The target is a bacterial DUF6948 domain-containing protein, possibly one domain of it: MIGKTCIIRTNSAGVFLGTVKERKGKEVLLTDARRIWYWDGAATLSQLANEGTSKPGNCKFPAPVAEVLLTEAIEIIPATEAAIASIAAVPAWKK

The starting binder is a nanobody: EVQLVESGGGLVQAGGSLRLSCVASGIAIGDNNYAWYRQPPGNERDWVATIVGDKTYYADSVKGRFTVSRDNAKNTLYLQMNSLEPEDTATYYCWDYQNKIWGQGTLVTVSS

Computed backbone of the complex, before any changes:
């Protein structure tokens, strides 16, 4: 998992895509992390991790942050290159 | 009113090269993110390459052989395809992520 770009679901802080720098128990340190606030165009996080989104304009993904420590990760799904490219292509969501 | 039109497909021998073009109208190609997909005969569309700003991403099957680029002055997206193989035979489409628009496609046939 270390050095791979993954989708991470947390217990109470939502979903992220990021590169895993460190893991300790339930804690995951991500670099170049992008919050997945809302996604469309995939039925599940499994599909999102395998294929990306068919509806990138409907997704709400903020600009990435350089680093985030997630304190309670509950699943970590490695993303395919196709999915990473698809998610990267989603415009930054901001208000 | 936004359109993508692919061209540059054709018949080529294995080992050869082609450059595909995708001309955008009604939108500036530099403002959005784009991909190339391909649909082999009788199969589903497969992702080939994506360009986001200066970053490029490639499917494993084409990495090192294909290069995606764009020319904002000509409002055109390119796919340079080198070392072509019969398995690259497909209709190639460009895709605009923001507008969710496909082009009409250009056929590439690679013969042995």
């Amino acid at each position: 998992m270390i050095g791979k770009t993954c989708i991470i679901r947390t217990n109470s802080a939502g979903v992220f895509l990021g590169t895993v720098k460190e893991r300790k128990g339930k804690e995951v340190l991500l670099t170049d992390a992008r919050r997945i606030w809302y996604w469309d165009g995939a039925a599940t996080l499994s599909q999102l991790a395998n294929e990306g989104t068919s509806k990138p304009g409907n997704c709400k993904f903020p600009a990435p942050v350089a680093e985030v420590l997630l304190t309670e990760a509950i699943e970590i799904i490695p993303a395919t290159e196709a999915a990473i490219a698809s998610i990267a292509a989603v415009p930054a969501w901001k208000k | 009113e936004v359109q993508l039109v692919e061209s540059g497909g054709g018949l080529v021998q294995a080992g050869g090269s082609l450059r595909l073009s995708c001309v955008a109208s009604g939108i500036a190609i530099g403002d959005n993110n784009y991909a190339w997909y391909r649909q082999p005969p009788g199969n589903e569309r497969d992702w080939v390459a994506t360009i986001v700003g200066d970053k490029t991403y490639y499917a494993d099957s084409v990495k090192g052989r294909f290069t995606v680029s764009r020319d904002n002055a000509k409002n055109t997206l390119y796919l340079q395809m080198n070392s072509l193989e019969p398995e690259d035979t497909a209709t190639y489409y460009c895709w605009d992520y923001q507008n969710k628009i496909w082009g009409q496609g250009t056929l590439v046939t690679v013969s042995s």

Residues are numbered sequentially along each chain, not by an antibody scheme. Every structure and binding effect here is computed, not measured.

The site combines a helical stretch of the target, from Glu81 to Ala89, with a second helical patch, Pro56 to Asn58, and the loop residues Ser54, Lys55 and Pro91. The binder's Trp47, Thr50, Val52 and Tyr57 lie against the alanine-rich stretch, while its Asn33, Tyr97, Gln98 and Lys100 meet the target around Pro56, Asn58, Ala89 and Pro91. This design is the first running best.

## Design 1: V52M and K100H

What happens with methionine at 52 in CDR2 and histidine at 100 in CDR3?

Result: The pair is expected to hurt badly. Val52 rests on the target's Ala88 and Ala89, and Lys100 hydrogen-bonds to its Asn58. The variant has no reliable pose, and this design alone cannot tell us which edit matters.

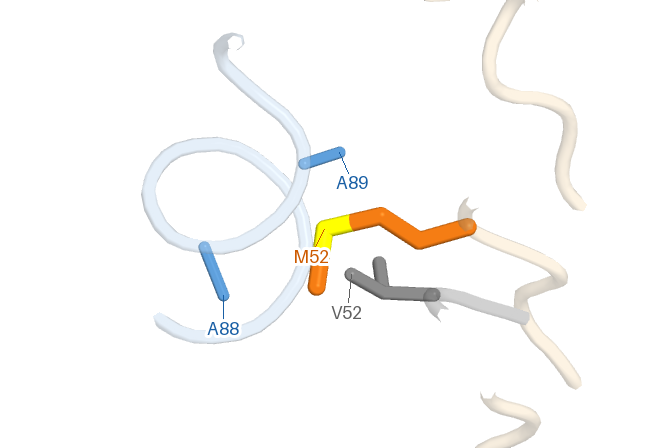
V52M beside the target's Ala88 and Ala89, with the old side chain gray, the new one orange and the target blue. In every panel, a dashed line is a polar contact in that particular model; some don't hold up in repeat predictions, and the text doesn't count them.

## Design 2: N33L and Y97M

How do hydrophobic replacements in CDR1 and CDR3 fare?

Result: They are expected to hurt greatly. Asn33 hydrogen-bonds to the backbone of the target's Ala89, which a leucine side chain cannot do. Methionine lacks the ring that Tyr97 sets against the target's Pro56 and Ala89. Either loss might explain the uncertain pose.

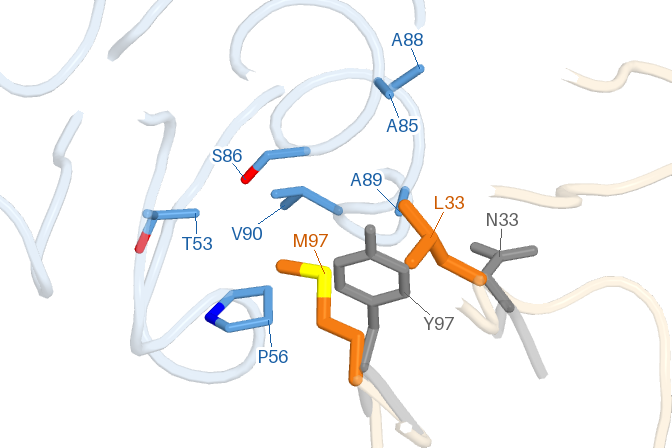
N33L and Y97M, overlaid on the earlier pose, near the target's Pro56 and Ala89.

## Design 3: Y97L

What about leucine alone at 97?

Result: This edit is expected to hurt severely, and no dependable pose remains. Tyr97 links both parts of the site through the target's Pro56 and Ala89. Aromatic rings sit well against proline, so hydrophobicity alone is probably insufficient.

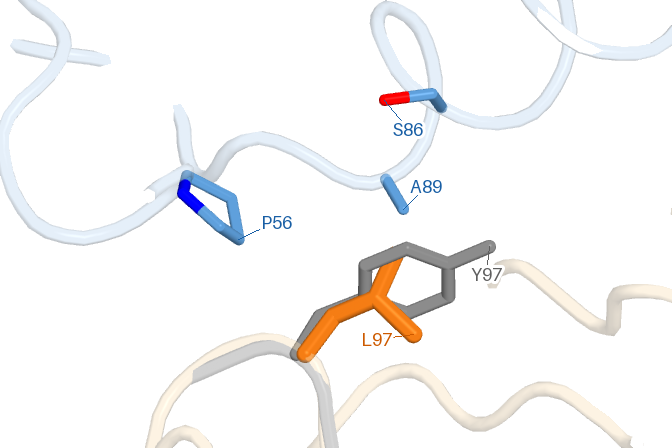
Y97L, overlaid on the earlier pose, near the target's Pro56, Ser86 and Ala89.

## Design 4: T50K and Y57T

How does CDR2 take lysine at 50 and threonine at 57?

Result: Together they are expected to hurt considerably. Thr50 touches the target's Ala85, and Tyr57 covers its Ile84, Ala85 and Ala88. The pose becomes uncertain, perhaps from placing charge on a nonpolar surface, perhaps from removing the ring.

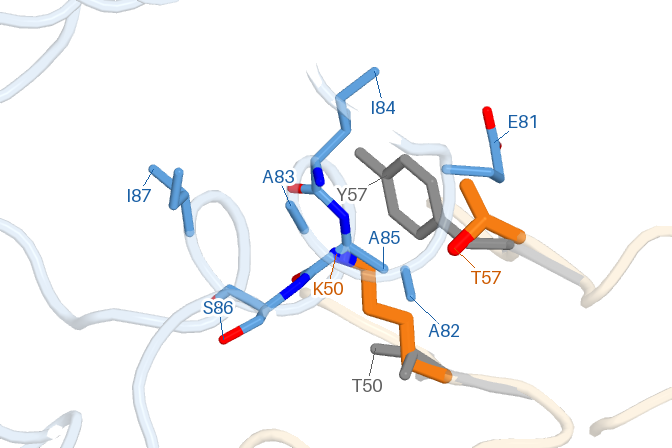
T50K and Y57T, overlaid on the earlier pose, near the target's Glu81 to Ile87.

## Design 5: K100H

What does histidine at 100 do by itself?

Result: It is expected to help, and this becomes the running best. Lysine's hydrogen bond to the target's Asn58 gives way to one with the Gly57 backbone, and His100 nestles against the target's Lys55, Pro56 and Gly57. That broader fit may explain the gain. It also points to V52M as the likely trouble in design 1.

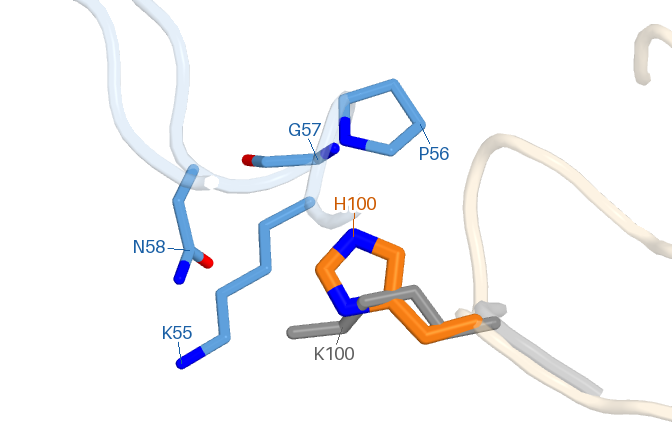
K100H beside the target's Lys55, Pro56, Gly57 and Asn58.

## Design 6: N32H and H100E

What follows from histidine at 32 in CDR1 and glutamate at 100?

Result: The pair is expected to help, and both edits join the running best. Residue 32 has no lasting target contact before or after. Glu100 keeps the hydrogen bond to the target's Gly57 backbone and lies against Lys55 and Pro56, though no longer against Gly57. Its negative charge may suit Lys55, but neither edit is tested alone.

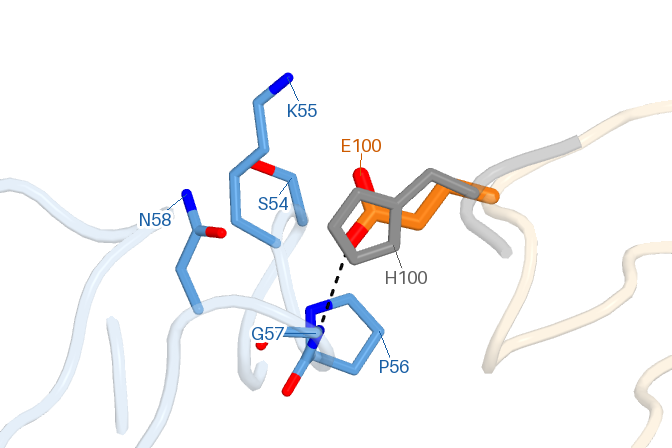
H100E beside the target's Ser54 to Asn58.

## Design 7: I29V

Does a shorter side chain at 29 in CDR1 matter?

Result: It is expected to make little difference, so Ile29 stays. Neither isoleucine nor valine steadily touches the target, and trimming a methyl group here is chemically modest.

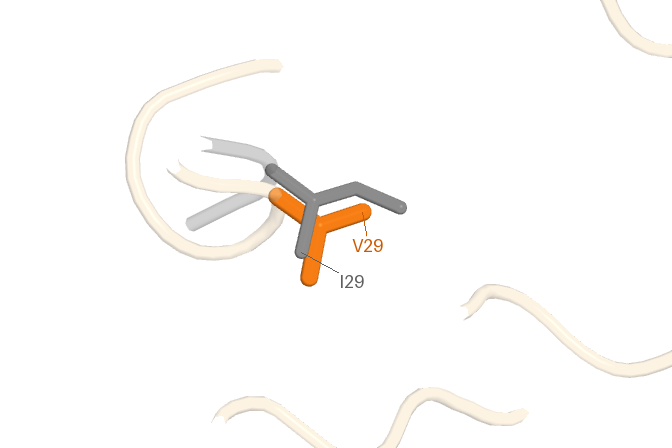
I29V, with no target residue close enough to draw.

## Design 8: Y97I and E100W

How does CDR3 respond to isoleucine at 97 and tryptophan at 100?

Result: These edits are expected to hurt sharply, leaving no trustworthy pose. In the running best, Tyr97 meets the target's Pro56, Ser86 and Ala89, while Glu100 bonds to its Gly57 backbone. Losing the tyrosine could suffice, as in design 3, so tryptophan's own effect is unknown.

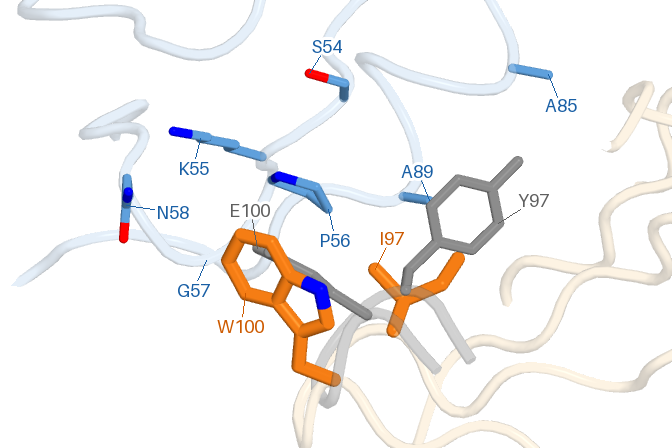
Y97I and E100W near the target's Lys55, Pro56, Gly57 and Ala89.

## Design 9: Q98N

What if the amide at 98 in CDR3 is shortened?

Result: Predicted binding is essentially unchanged, and Gln98 stays. Glutamine leans on the target's Pro91, whereas asparagine only grazes it, suggesting that this contact contributes little.

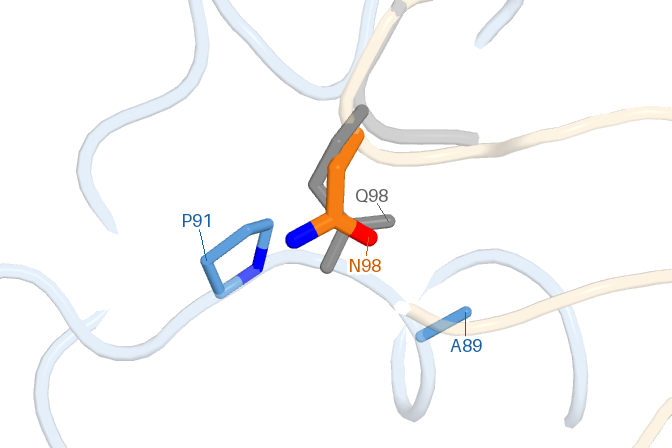
Q98N near the target's Ala89 and Pro91.

## Design 10: T50F

What does an aromatic ring at 50 do?

Result: It is expected to hurt a great deal. Thr50 sits against the target's Ala85, and with phenylalanine the complex cannot be placed reliably. There is probably too little room against the helix for a ring.

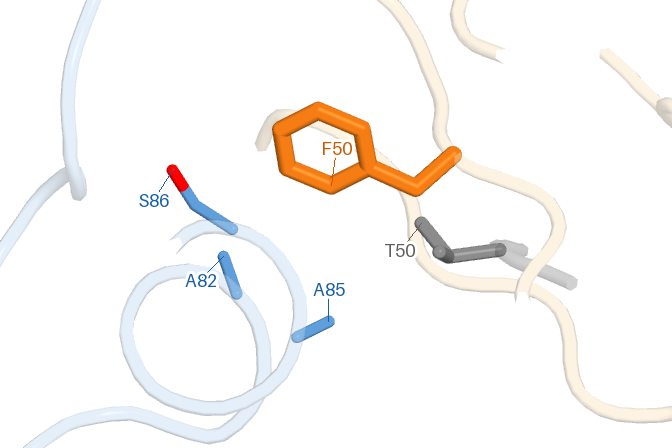
T50F near the target's Ala82, Ala85 and Ser86.

## Design 11: T56L

How does leucine fare at 56 in CDR2?

Result: It is expected neither to help nor to hurt, so the binder keeps Thr56. Neither side chain holds a contact with the target, so the added hydrophobic surface apparently goes unused.

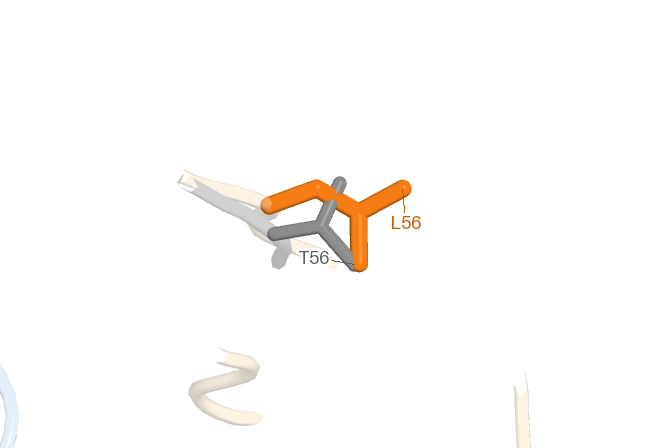
T56L, with no target residue near enough to show.

## Design 12: T50N and E100S

What about two small polar residues, asparagine at 50 and serine at 100?

Result: The combination is expected to hurt heavily, and its pose is unresolved. Asparagine lacks the methyl group that Thr50 can offer the target's Ala85. Serine may be too short to replace Glu100 at the target's Gly57 backbone. Their effects cannot be separated.

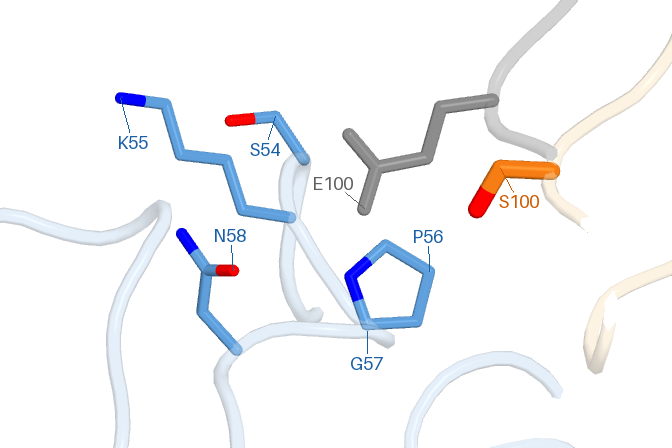
E100S beside the target's Ser54 to Asn58.

## Design 13: N33Y and Y58F

What comes of tyrosine at 33 and phenylalanine at 58 in CDR2?

Result: They are expected to hurt substantially. Tyr33 still touches the target's Ala89 but loses asparagine's hydrogen bond to its backbone. The binder's residue 58 only brushes the target's Glu81 either way. The lost bond is the likelier cause, though it is not isolated.

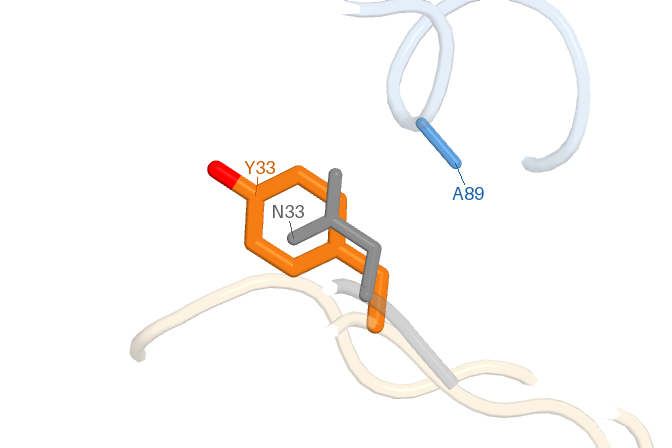
N33Y beside the target's Ala89.

## Design 14: Y57F and Y97R

What if these two tyrosines become phenylalanine and arginine?

Result: This pair is expected to hurt severely, with no convincing pose. Tyr57, now on the target's Ala85 and Ala88, loses only a hydroxyl. Tyr97 trades its ring for a flexible, charged chain, plausibly a poor match for the target's Pro56 and Ala89.

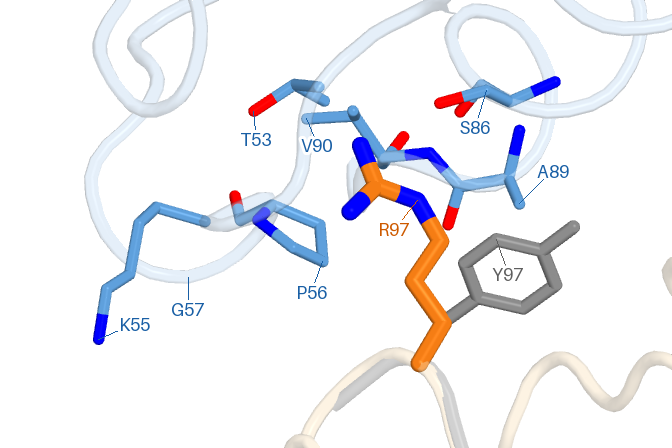
Y97R, overlaid on the earlier pose, near the target's Pro56, Ser86 and Ala89.

## Design 15: Y57F and Y97W

And if phenylalanine at 57 is paired with tryptophan?

Result: The edits are expected to hurt, though less than the previous pair. Phe57 keeps the target's Ala85 and Ala88 and adds Ile84. Trp97 keeps the target's Pro56, Ser86 and Ala89, but the binder's Glu100 loses touch with Lys55. The larger ring may nudge CDR3. Since designs 14 and 15 share Y57F, tryptophan appears to suit 97 better than arginine does.

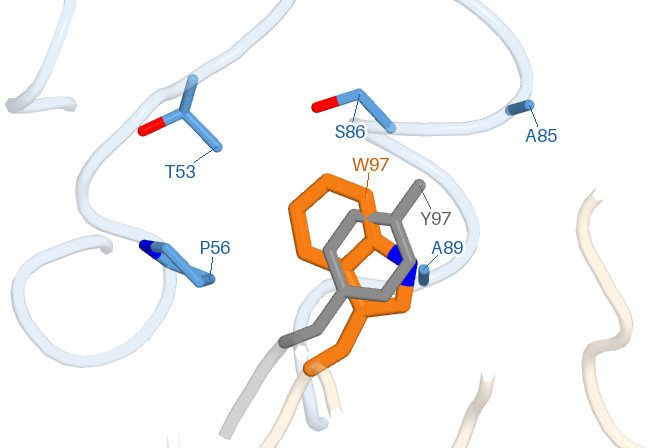
Y97W near the target's Pro56, Ser86 and Ala89.

## Design 16: N33W and E100Q

How do tryptophan at 33 and glutamine at 100 perform?

Result: They are expected to hurt greatly, and the pose is uncertain. Tryptophan replaces the small amide bonded to the target's Ala89 backbone, while glutamine removes the negative charge beside its Lys55. Either could contribute.

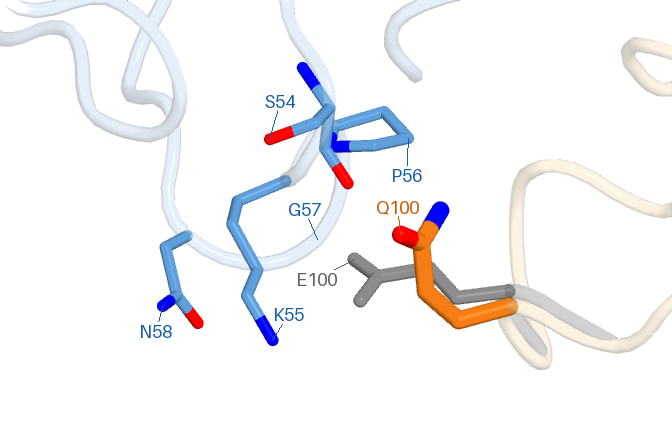
E100Q, overlaid on the earlier pose, beside the target's Ser54 to Asn58.

## Design 17: Y57E and Y58H

What happens when neighboring CDR2 tyrosines become glutamate and histidine?

Result: The pair is expected to hurt badly. Glu57 gives up tyrosine's contacts with the target's Ala85 and Ala88, while His58, like tyrosine, only skims its Glu81. The binder's Asp60 gains a backbone hydrogen bond with Glu81, but this brings like charges together. Lost packing and repulsion may both count.

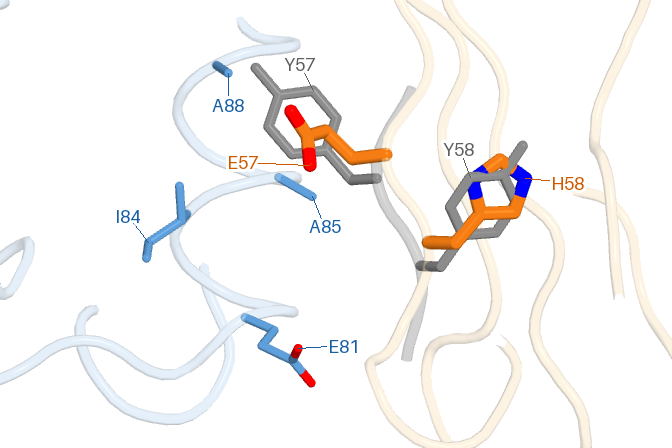
Y57E and Y58H near the target's Glu81, Ile84, Ala85 and Ala88.

## What the target wants

The overall best is design 6, carrying N32H and K100E relative to the start: EVQLVESGGGLVQAGGSLRLSCVASGIAIGDHNYAWYRQPPGNERDWVATIVGDKTYYADSVKGRFTVSRDNAKNTLYLQMNSLEPEDTATYYCWDYQNEIWGQGTLVTVSS

It is predicted to bind far better than the starting design, with moderate confidence in the modelled interface.

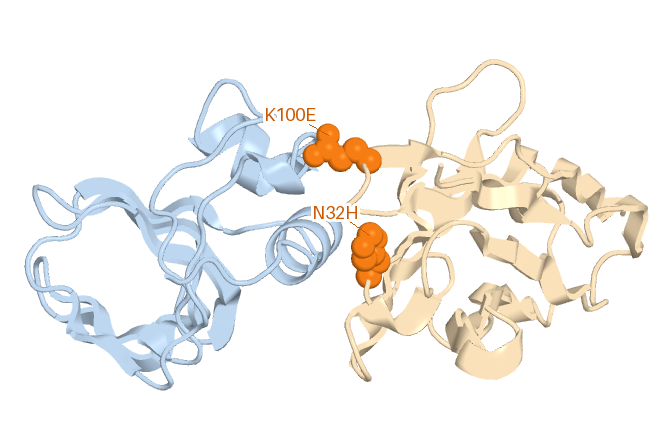
The final complex, with the target pale blue, the binder pale orange and side chains that differ from the start as orange spheres.

Along the target's alanine-rich helix, the predictions favor compact Thr50 and Val52, flanked by aromatic Trp47 and Tyr57, although Trp47 is never varied. They favor Asn33 for its hydrogen bond to the target's Ala89 backbone, and Tyr97 to span its Pro56, Ser86 and Ala89. At binder position 100, they favor a side chain that reaches the target's Gly57 backbone while resting on Lys55 and Pro56, as histidine and glutamate do.

The predictions argue against bulk at 50 and leucine at 97. With less certainty, because the edits come in pairs, they also disfavor lengthening 52, replacing Asn33, removing the ring at 57 or making other substitutions at 97. The edits tried at 29, 56 and 98 offer no predicted gain.